# Designing a nanobody against BTAF1

The target is human TATA-binding protein-associated factor 172 (BTAF1).

Target sequence: AFLNKYKLHGILCDDMGLGKTLQSICILAGDHCHRAQEYARSKLAECMPLPSLVVCPPTLTGHWVDEVGKFCSREYLNPLHYTGPPTERIRLQHQVKRHNLIVASYDVVRNDIDFFRNIKFNYCILDEGHVIKNGKTKLSKAVKQLTANYRIILSGTPIQNNVLELWSLFDFLMPG

Starting nanobody, numbered sequentially along the chain: EVQLVESGGGLVKPGGSLRLSCAASGFTFSDYTAAWFRQAPGKEREFVSAIWSGGDTTYADSVKGRFTISRDNAKNSLYLQMNSLRAEDTAVYYCATGSYLFPWQEGVEAFDYWGQGTLVTVSS

The two are predicted to dock like this:
Amino acid sequence: AFLNKYKLHGILCDDMGLGKTLQSICILAGDHCHRAQEYARSKLAECMPLPSLVVCPPTLTGHWVDEVGKFCSREYLNPLHYTGPPTERIRLQHQVKRHNLIVASYDVVRNDIDFFRNIKFNYCILDEGHVIKNGKTKLSKAVKQLTANYRIILSGTPIQNNVLELWSLFDFLMPG
Amino acid sequence: EVQLVESGGGLVKPGGSLRLSCAASGFTFSDYTAAWFRQAPGKEREFVSAIWSGGDTTYADSVKGRFTISRDNAKNSLYLQMNSLRAEDTAVYYCATGSYLFPWQEGVEAFDYWGQGTLVTVSS
């Protein structure tokens, strides 16, 4: 039941402000578990492992890692907390193959976009995704270089105050 | 059923050129890093070149400037143009693909799928 997965592109709003992180963790863990089981059993290429990426404000990266650890066994999601000064981040890049989830802040993704744009992700989740409402910022342009099978924007508030803000968000959700 | 099939190997004189091809099937080739490795008799398989899913390329020092890796995602194909060939380039060349690759991760453990290889012999 909890492993019943649908392919998702969209904006996830939680009007009650509760559970978006947990809902996202369930989607990630369920899909990765299903893909890992199918890959081990069948060696089918469509199940070949790909990591997922969570991008969030810097104050929330630790929270995401902690929440994953609370709710998921490491065999389902093994997060890499991608943080710290440039020399530490280079060291962490060497560890990416040992993890199926990368958690990083928006600024770190922007600064290291040459690294991130060369990885195909399974899921790319933008927490507090209203930060890309202005499609012309360096941050928005960097985030749009990311590639993923599925793209999700998490927001605690509705995002519909003008056409350009909506267009920037939809441009991310519908690449190409 | 992932398949990688190399072709284009053969005998060539020193200084000559050869173009290797790798046909990929059974998966979305463009999503993954693809690479060439080679193995000379009695030696371990060594990295030659890779091209990332994002298009960036890397080369072993021994082939830099002489070999060019490229991919055609519409044809699910990987290529290696080998120029100015030398006797030490003699090896079985392998096509490989995998989920993660960084320029500094050139080991065989980074790749999940391998072709059967194509022999290149450089001999006067």
């Amino acid at each position: 039941a909890f492993l019943n997965k649908y392919k998702l592109h969209g904006i996830l709003c939680d009007d009650m402000g509760l559970g978006k992180t947990l809902q996202s963790i369930c989607i990630l863990a369920g899909d990765h578990c299903h893909r890992a089981q199918e890959y081990a059993r069948s060696k089918l290429a469509e199940c070949m492992p790909l990591p997922s990426l969570v991008v969030c404000p810097p104050t929330l990266t630790g929270h995401w890692v902690d929440e994953v650890g609370k709710f998921c066994s490491r065999e389902y999601l093994n997060p890499l907390h991608y943080t710290g000064p440039p020399t530490e981040r280079i060291r962490l890049q060497h560890q990416v193959k040992r993890h199926n989830l990368i958690v990083a802040s928006y600024d770190v993704v922007r600064n290291d976009i040459d690294f991130f744009r060369n990885i195909k992700f399974n899921y790319c989740i933008l927490d507090e995704g209203h930060v890309i409402k202005n499609g012309k910022t360096k941050l928005s342009k960097a985030v749009k270089q990311l590639t993923a099978n599925y793209r999700i924007i998490l927001s605690g508030t509705p995002i519909q105050n003008n056409v350009l803000e909506l267009w920037s968000l939809f441009d991310f959700l519908m690449p190409g | 059923e992932v398949q990688l099939v190399e072709s284009g190997g053969g005998l060539v004189k020193p200084g000559g050129s050869l173009r290797l091809s790798c046909a990929a099937s059974g998966f979305t080739f463009s999503d993954y890093t693809a690479a060439w490795f080679r193995q000379a008799p009695g030696k371990e398989r060594e990295f030659v070149s890779a091209i990332w899913s994002g298009g960036d390329t890397t080369y072993a020092d021994s082939v830099k400037g002489r070999f060019t890796i490229s991919r055609d995602n519409a044809k699910n194909s990987l290529y290696l143009q080998m120029n100015s060939l030398r006797a030490e380039d003699t090896a079985v060349y392998y096509c490989a693909t995998g989920s993660y690759l960084f320029p500094w991760q050139e080991g065989v453990e980074a790749f999940d799928y391998w072709g059967q290889g194509t022999l290149v012999t450089v001999s006067s």

Every structure and every verdict on binding here comes from computation rather than experiment.

## Phenylalanine 102 to tyrosine, glutamate 109 to aspartate

We begin in the nanobody's CDR3 loop, changing phenylalanine 102 to tyrosine and glutamate 109 to aspartate. The prediction is just as poor as for the starting design. Neither settles into a reliable position on the target, so we have no contacts to interpret. The starting design remains our template, the sequence we build on.

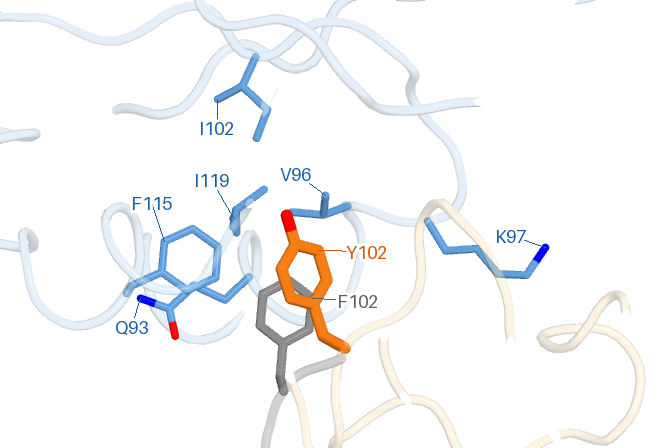
Phenylalanine 102 to tyrosine near target Val96, Phe115 and Ile119, with the old side chain gray, the new one orange and target residues blue. Each close-up shows one of several predicted models, with close polar atoms joined by dashes; the text counts only contacts that most of the models share.

## Threonine 33 to asparagine, phenylalanine 102 to tyrosine, alanine 110 to serine

This round combines threonine 33 to asparagine in CDR1 with phenylalanine 102 to tyrosine and alanine 110 to serine in CDR3. It comes out level with the template. The added polar groups bring no trustworthy docking, and we keep none of them.

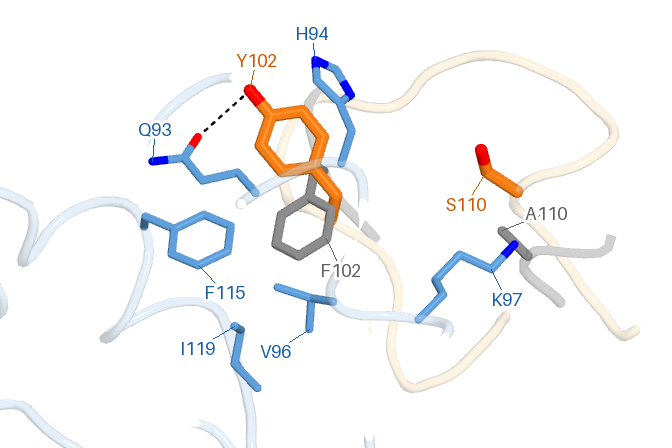
Phenylalanine 102 to tyrosine and alanine 110 to serine, with target Val96, Lys97 and Phe115.

## Threonine 33 to alanine, leucine 101 to phenylalanine, phenylalanine 102 to tyrosine

Now take threonine 33 to alanine, with leucine 101 to phenylalanine and phenylalanine 102 to tyrosine side by side in CDR3. The prediction is equally poor, yet this variant becomes the template. Its placement is still uncertain, so Ala33, Phe101 and Tyr102 travel forward without any demonstrated benefit.

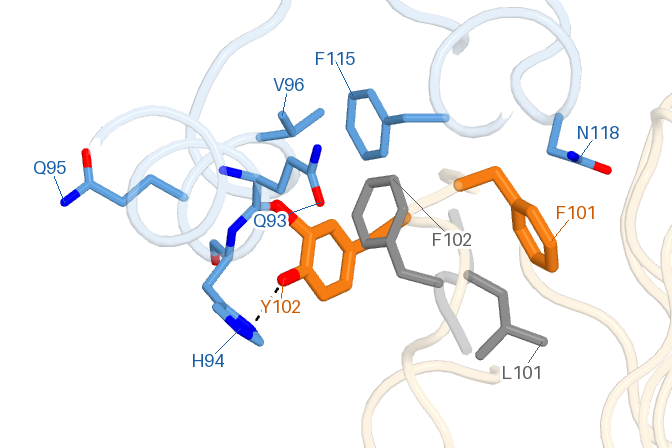
Leucine 101 to phenylalanine and phenylalanine 102 to tyrosine, with the old binder laid onto the new pose near target Val96, Phe115 and Asn118.

## Serine 53 to glutamine, phenylalanine 101 to leucine

Changing serine 53 to glutamine in CDR2 and phenylalanine 101 to leucine leaves the prediction about where it was. Glutamine reaches farther than serine, but no dependable complex appears, and the template stays.

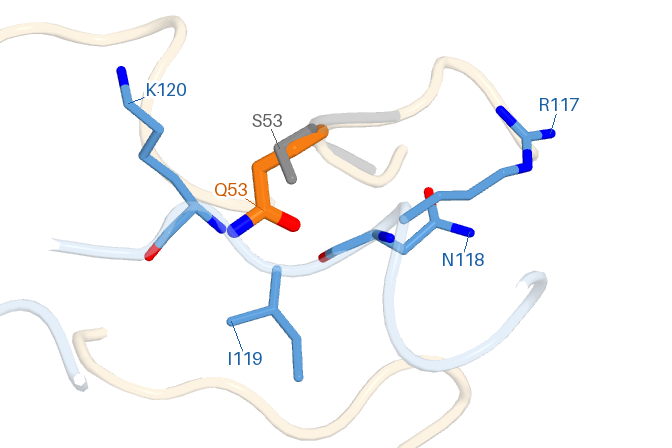
Serine 53 to glutamine beside target Arg117, Asn118, Ile119 and Lys120.

## Alanine 34 to methionine, serine 53 to histidine

Next come alanine 34 to methionine in CDR1 and serine 53 to histidine. This pair comes out far ahead in the prediction, and both substitutions enter the template.

Where we had no credible complex, we now have an interface to read. The binder's His53 lies against target Asn118, Ile119 and Lys120. It hydrogen-bonds to target Thr147, and its backbone pairs with that of Asn118. Histidine offers a flat ring with polar nitrogens, which plausibly suits a site calling for both packing and hydrogen bonding. The binder's Met34 makes no lasting contact with the target. That points toward the histidine, although this round alone cannot divide the credit.

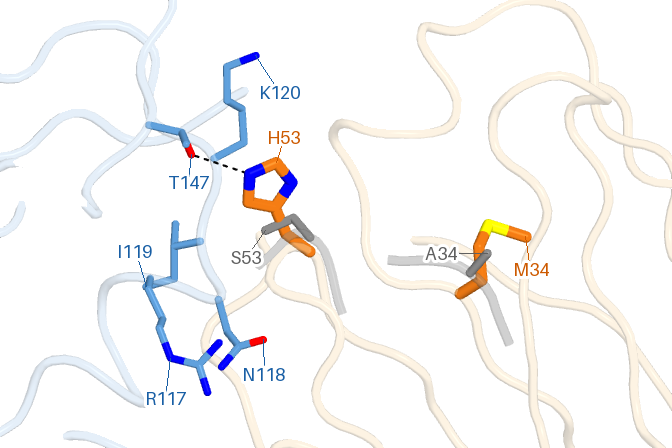
Serine 53 to histidine and alanine 34 to methionine, with target Asn118, Ile119, Lys120 and Thr147.

## Methionine 34 to alanine, histidine 53 to arginine, phenylalanine 101 to leucine

With methionine 34 to alanine, histidine 53 to arginine and phenylalanine 101 to leucine, the design falls far behind in the prediction. It no longer docks reliably, and we discard it.

Of the residues replaced, Met34 has no stable contact and Phe101 only grazes target Ile119, so losing His53 is the natural suspect. Arginine would also bring positive charge near target Arg117 and Lys120. With the substitutions made together, this remains an inference.

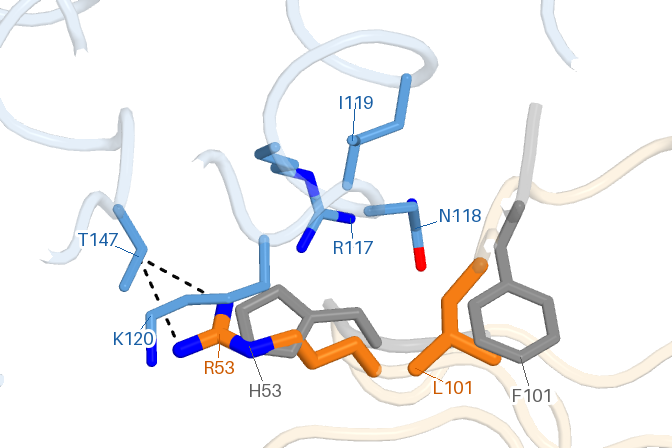
Histidine 53 to arginine and phenylalanine 101 to leucine, with target Arg117, Asn118, Lys120 and Thr147.

## Methionine 34 to alanine, serine 99 to tyrosine, phenylalanine 101 to leucine

What about methionine 34 to alanine and phenylalanine 101 to leucine, this time with serine 99 to tyrosine in CDR3? The prediction puts it far behind, and the template stands.

The binder's small Ser99 rests against target Pro49, and a bulky ring may not fit there. Notice, though, that dependable docking disappears even with His53 present. This round shares its other substitutions with the previous one, so they could contribute to both setbacks.

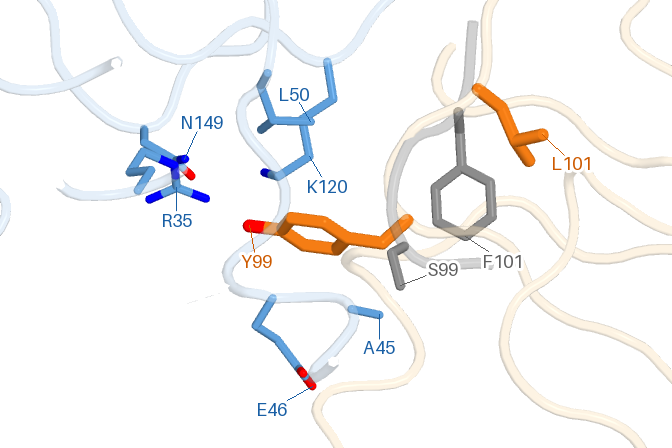
Serine 99 to tyrosine and phenylalanine 101 to leucine, with the old binder laid onto the new pose near target Ala45, Glu46 and Leu50.

## Aspartate 56 to leucine

A single CDR2 substitution, aspartate 56 to leucine, comes out behind in the prediction. The binder's Asp56 forms a salt bridge with target Arg117 and a side-chain hydrogen bond with target Asn118. Leucine keeps the packing and backbone hydrogen bond to Asn118, but cannot replace the carboxylate's interactions.

Contacts shift elsewhere too: binder Tyr100 leaves target Pro49 and Leu50 and gains a hydrogen bond to the backbone of target Val96. The aspartate's polar partners seem to outweigh any repulsion from the target's nearby Asp114, and we keep it.

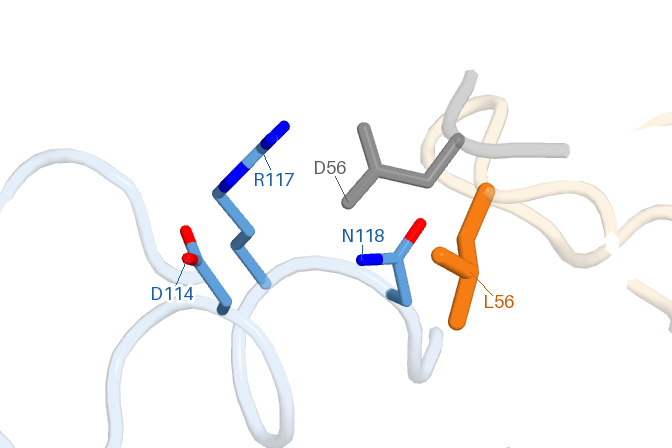
Aspartate 56 to leucine beside target Asp114, Arg117 and Asn118.

## Phenylalanine 101 to isoleucine

Changing phenylalanine 101 to isoleucine puts the design ahead in the prediction, and Ile101 joins the template. The old ring brushes target Ile119, while the new side chain brushes target Lys97. Such faint contacts do not explain the gain. Perhaps the smaller, branched residue suits the shape of the loop.

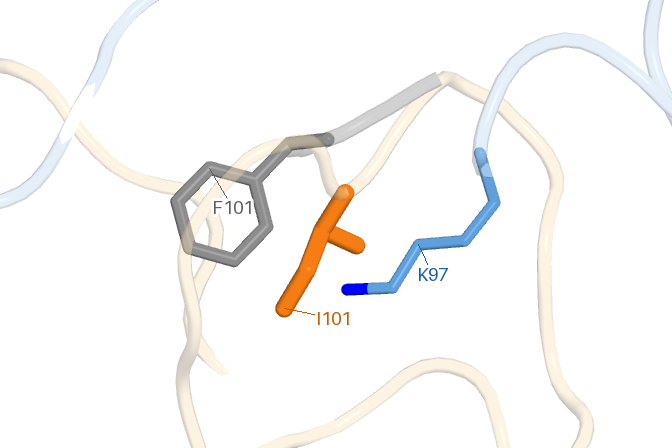
Phenylalanine 101 to isoleucine near target Lys97.

## Tyrosine 32 to phenylalanine

Over in CDR1, tyrosine 32 to phenylalanine comes out about even. Removing the hydroxyl costs a hydrogen bond to the backbone of target Met48, but the ring still sits against target Met48 and Leu50. Packing on these nonpolar side chains appears to be the main job here. The template retains Tyr32.

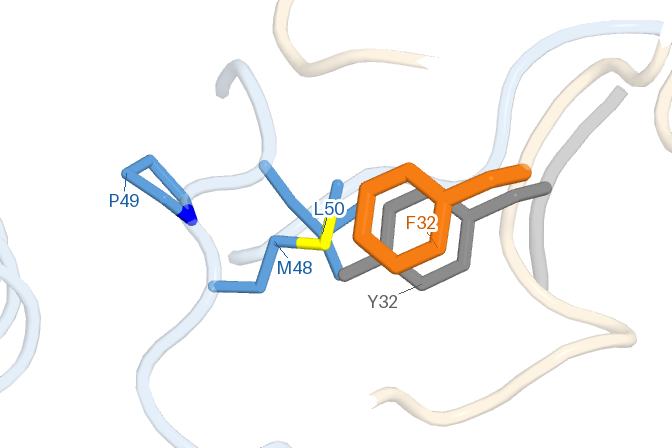
Tyrosine 32 to phenylalanine beside target Met48, Pro49 and Leu50.

## Glutamate 109 to aspartate, alanine 110 to serine

We return to CDR3 for glutamate 109 to aspartate and alanine 110 to serine. The prediction hardly moves, and neither is kept. Either acid at position 109 only skims target Lys97. Position 110 loses its backbone hydrogen bond to that lysine, while new contacts appear elsewhere, including one from the backbone of binder Gly54 to target Arg117. These changes may offset each other.

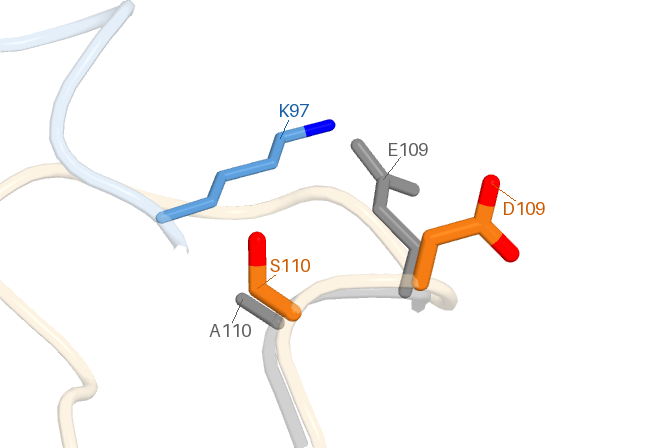
Glutamate 109 to aspartate and alanine 110 to serine near target Lys97.

## Methionine 34 to alanine, glutamate 109 to aspartate, alanine 110 to serine

Add methionine 34 to alanine to glutamate 109 to aspartate and alanine 110 to serine, and the result is again roughly a tie, leaving the template unchanged. This time binder Ser110 preserves the backbone hydrogen bond to target Lys97.

Position 34 has no persistent target contact with either side chain, and it is the only difference from the previous round. Methionine therefore looks dispensable in this background, which strengthens the case for His53 in the earlier gain.

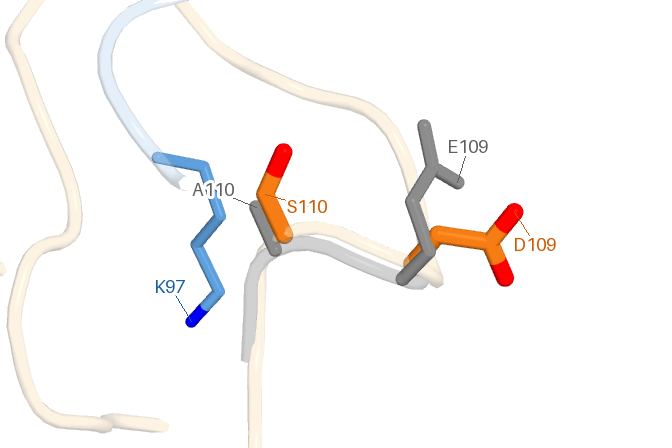
Alanine 110 to serine and glutamate 109 to aspartate, shown with target Lys97.

## Alanine 33 to tyrosine, methionine 34 to alanine, isoleucine 101 to valine

Here we try alanine 33 to tyrosine, methionine 34 to alanine and isoleucine 101 to valine. The variant lands far behind in the prediction and is dropped.

None of the new residues holds a target contact, so direct interactions say little. Elsewhere, binder Pro103 loses its packing against target Asn118, and binder Gly26 and Phe27 pick up target Ala45. The loops may be rearranging around the large tyrosine or the shorter valine, but we cannot tell which.

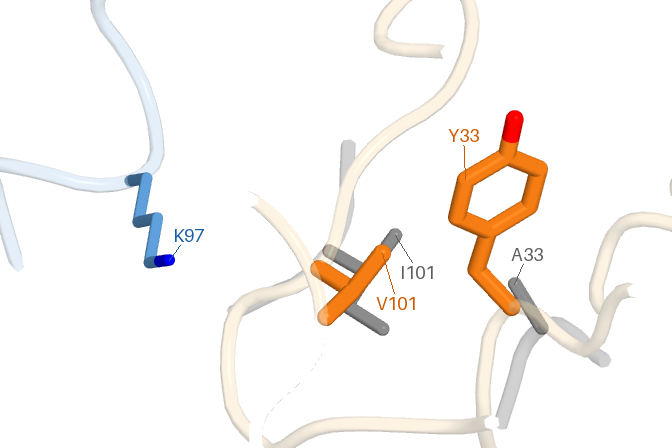
Isoleucine 101 to valine and alanine 33 to tyrosine, with target Lys97.

## Proline 103 to isoleucine

On its own, proline 103 to isoleucine in CDR3 comes out far behind in the prediction. The proline nestles against target Phe115, Asn118 and Ile119, whereas isoleucine reaches only Phe115. The effect spreads to CDR2, where binder His53 loses its backbone pairing with target Asn118. Proline's ring restricts the backbone, and it probably holds a loop shape that a hydrophobic side chain alone cannot. We keep Pro103.

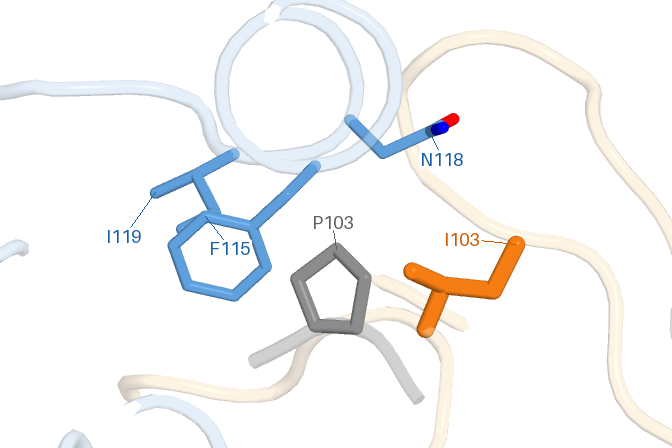
Proline 103 to isoleucine beside target Phe115, Asn118 and Ile119.

## The resulting design and what the target wants

Our best design is the template left by phenylalanine 101 to isoleucine. It differs from the start by Ala33, Met34, His53, Ile101 and Tyr102, and comes out far ahead of it in the prediction, with moderate confidence in the modelled interface.

Final sequence: EVQLVESGGGLVKPGGSLRLSCAASGFTFSDYAMAWFRQAPGKEREFVSAIWHGGDTTYADSVKGRFTISRDNAKNSLYLQMNSLRAEDTAVYYCATGSYIYPWQEGVEAFDYWGQGTLVTVSS

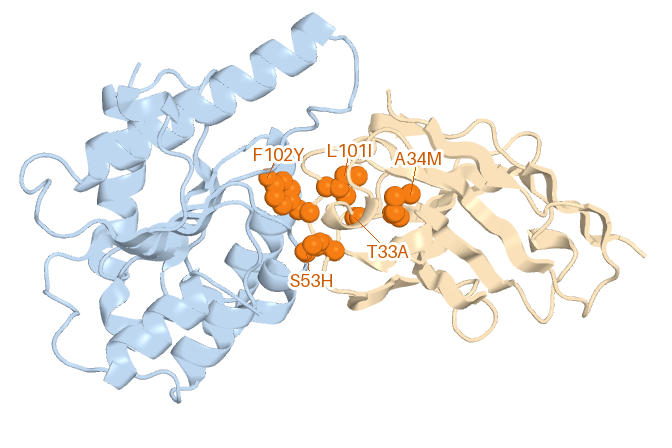
The whole final complex, with the target pale blue, the binder pale orange and side chains that differ from the start as orange spheres.

So what do the predictions favor? Around target Arg117 to Lys120, they favor a polar CDR2, with histidine at 53 for packing and hydrogen bonding and aspartate at 56 for the salt bridge. The backbone of binder residues 53 to 56 grips target Asn118. Against target Met48 and Leu50, an aromatic ring at binder position 32 serves with or without its hydroxyl.

In CDR3, they favor proline at 103 against target Phe115 and Ile119, and isoleucine over phenylalanine at 101. Binder Tyr100 covers target Pro49 to Pro51, and binder Tyr102 sits among target Val96, Ile102, Phe115 and Ile119. Binder Asp31 and Asp112 form salt bridges with target Lys120 and Lys97, respectively. No round isolates the contribution of these tyrosines or acids.

Modest substitutions at binder positions 34, 109 and 110 appear tolerated. The predictions disfavor leucine at 56 and, more strongly, isoleucine at 103. They also suggest caution with arginine at 53 and tyrosine at 33 or 99, although we see those only alongside other substitutions.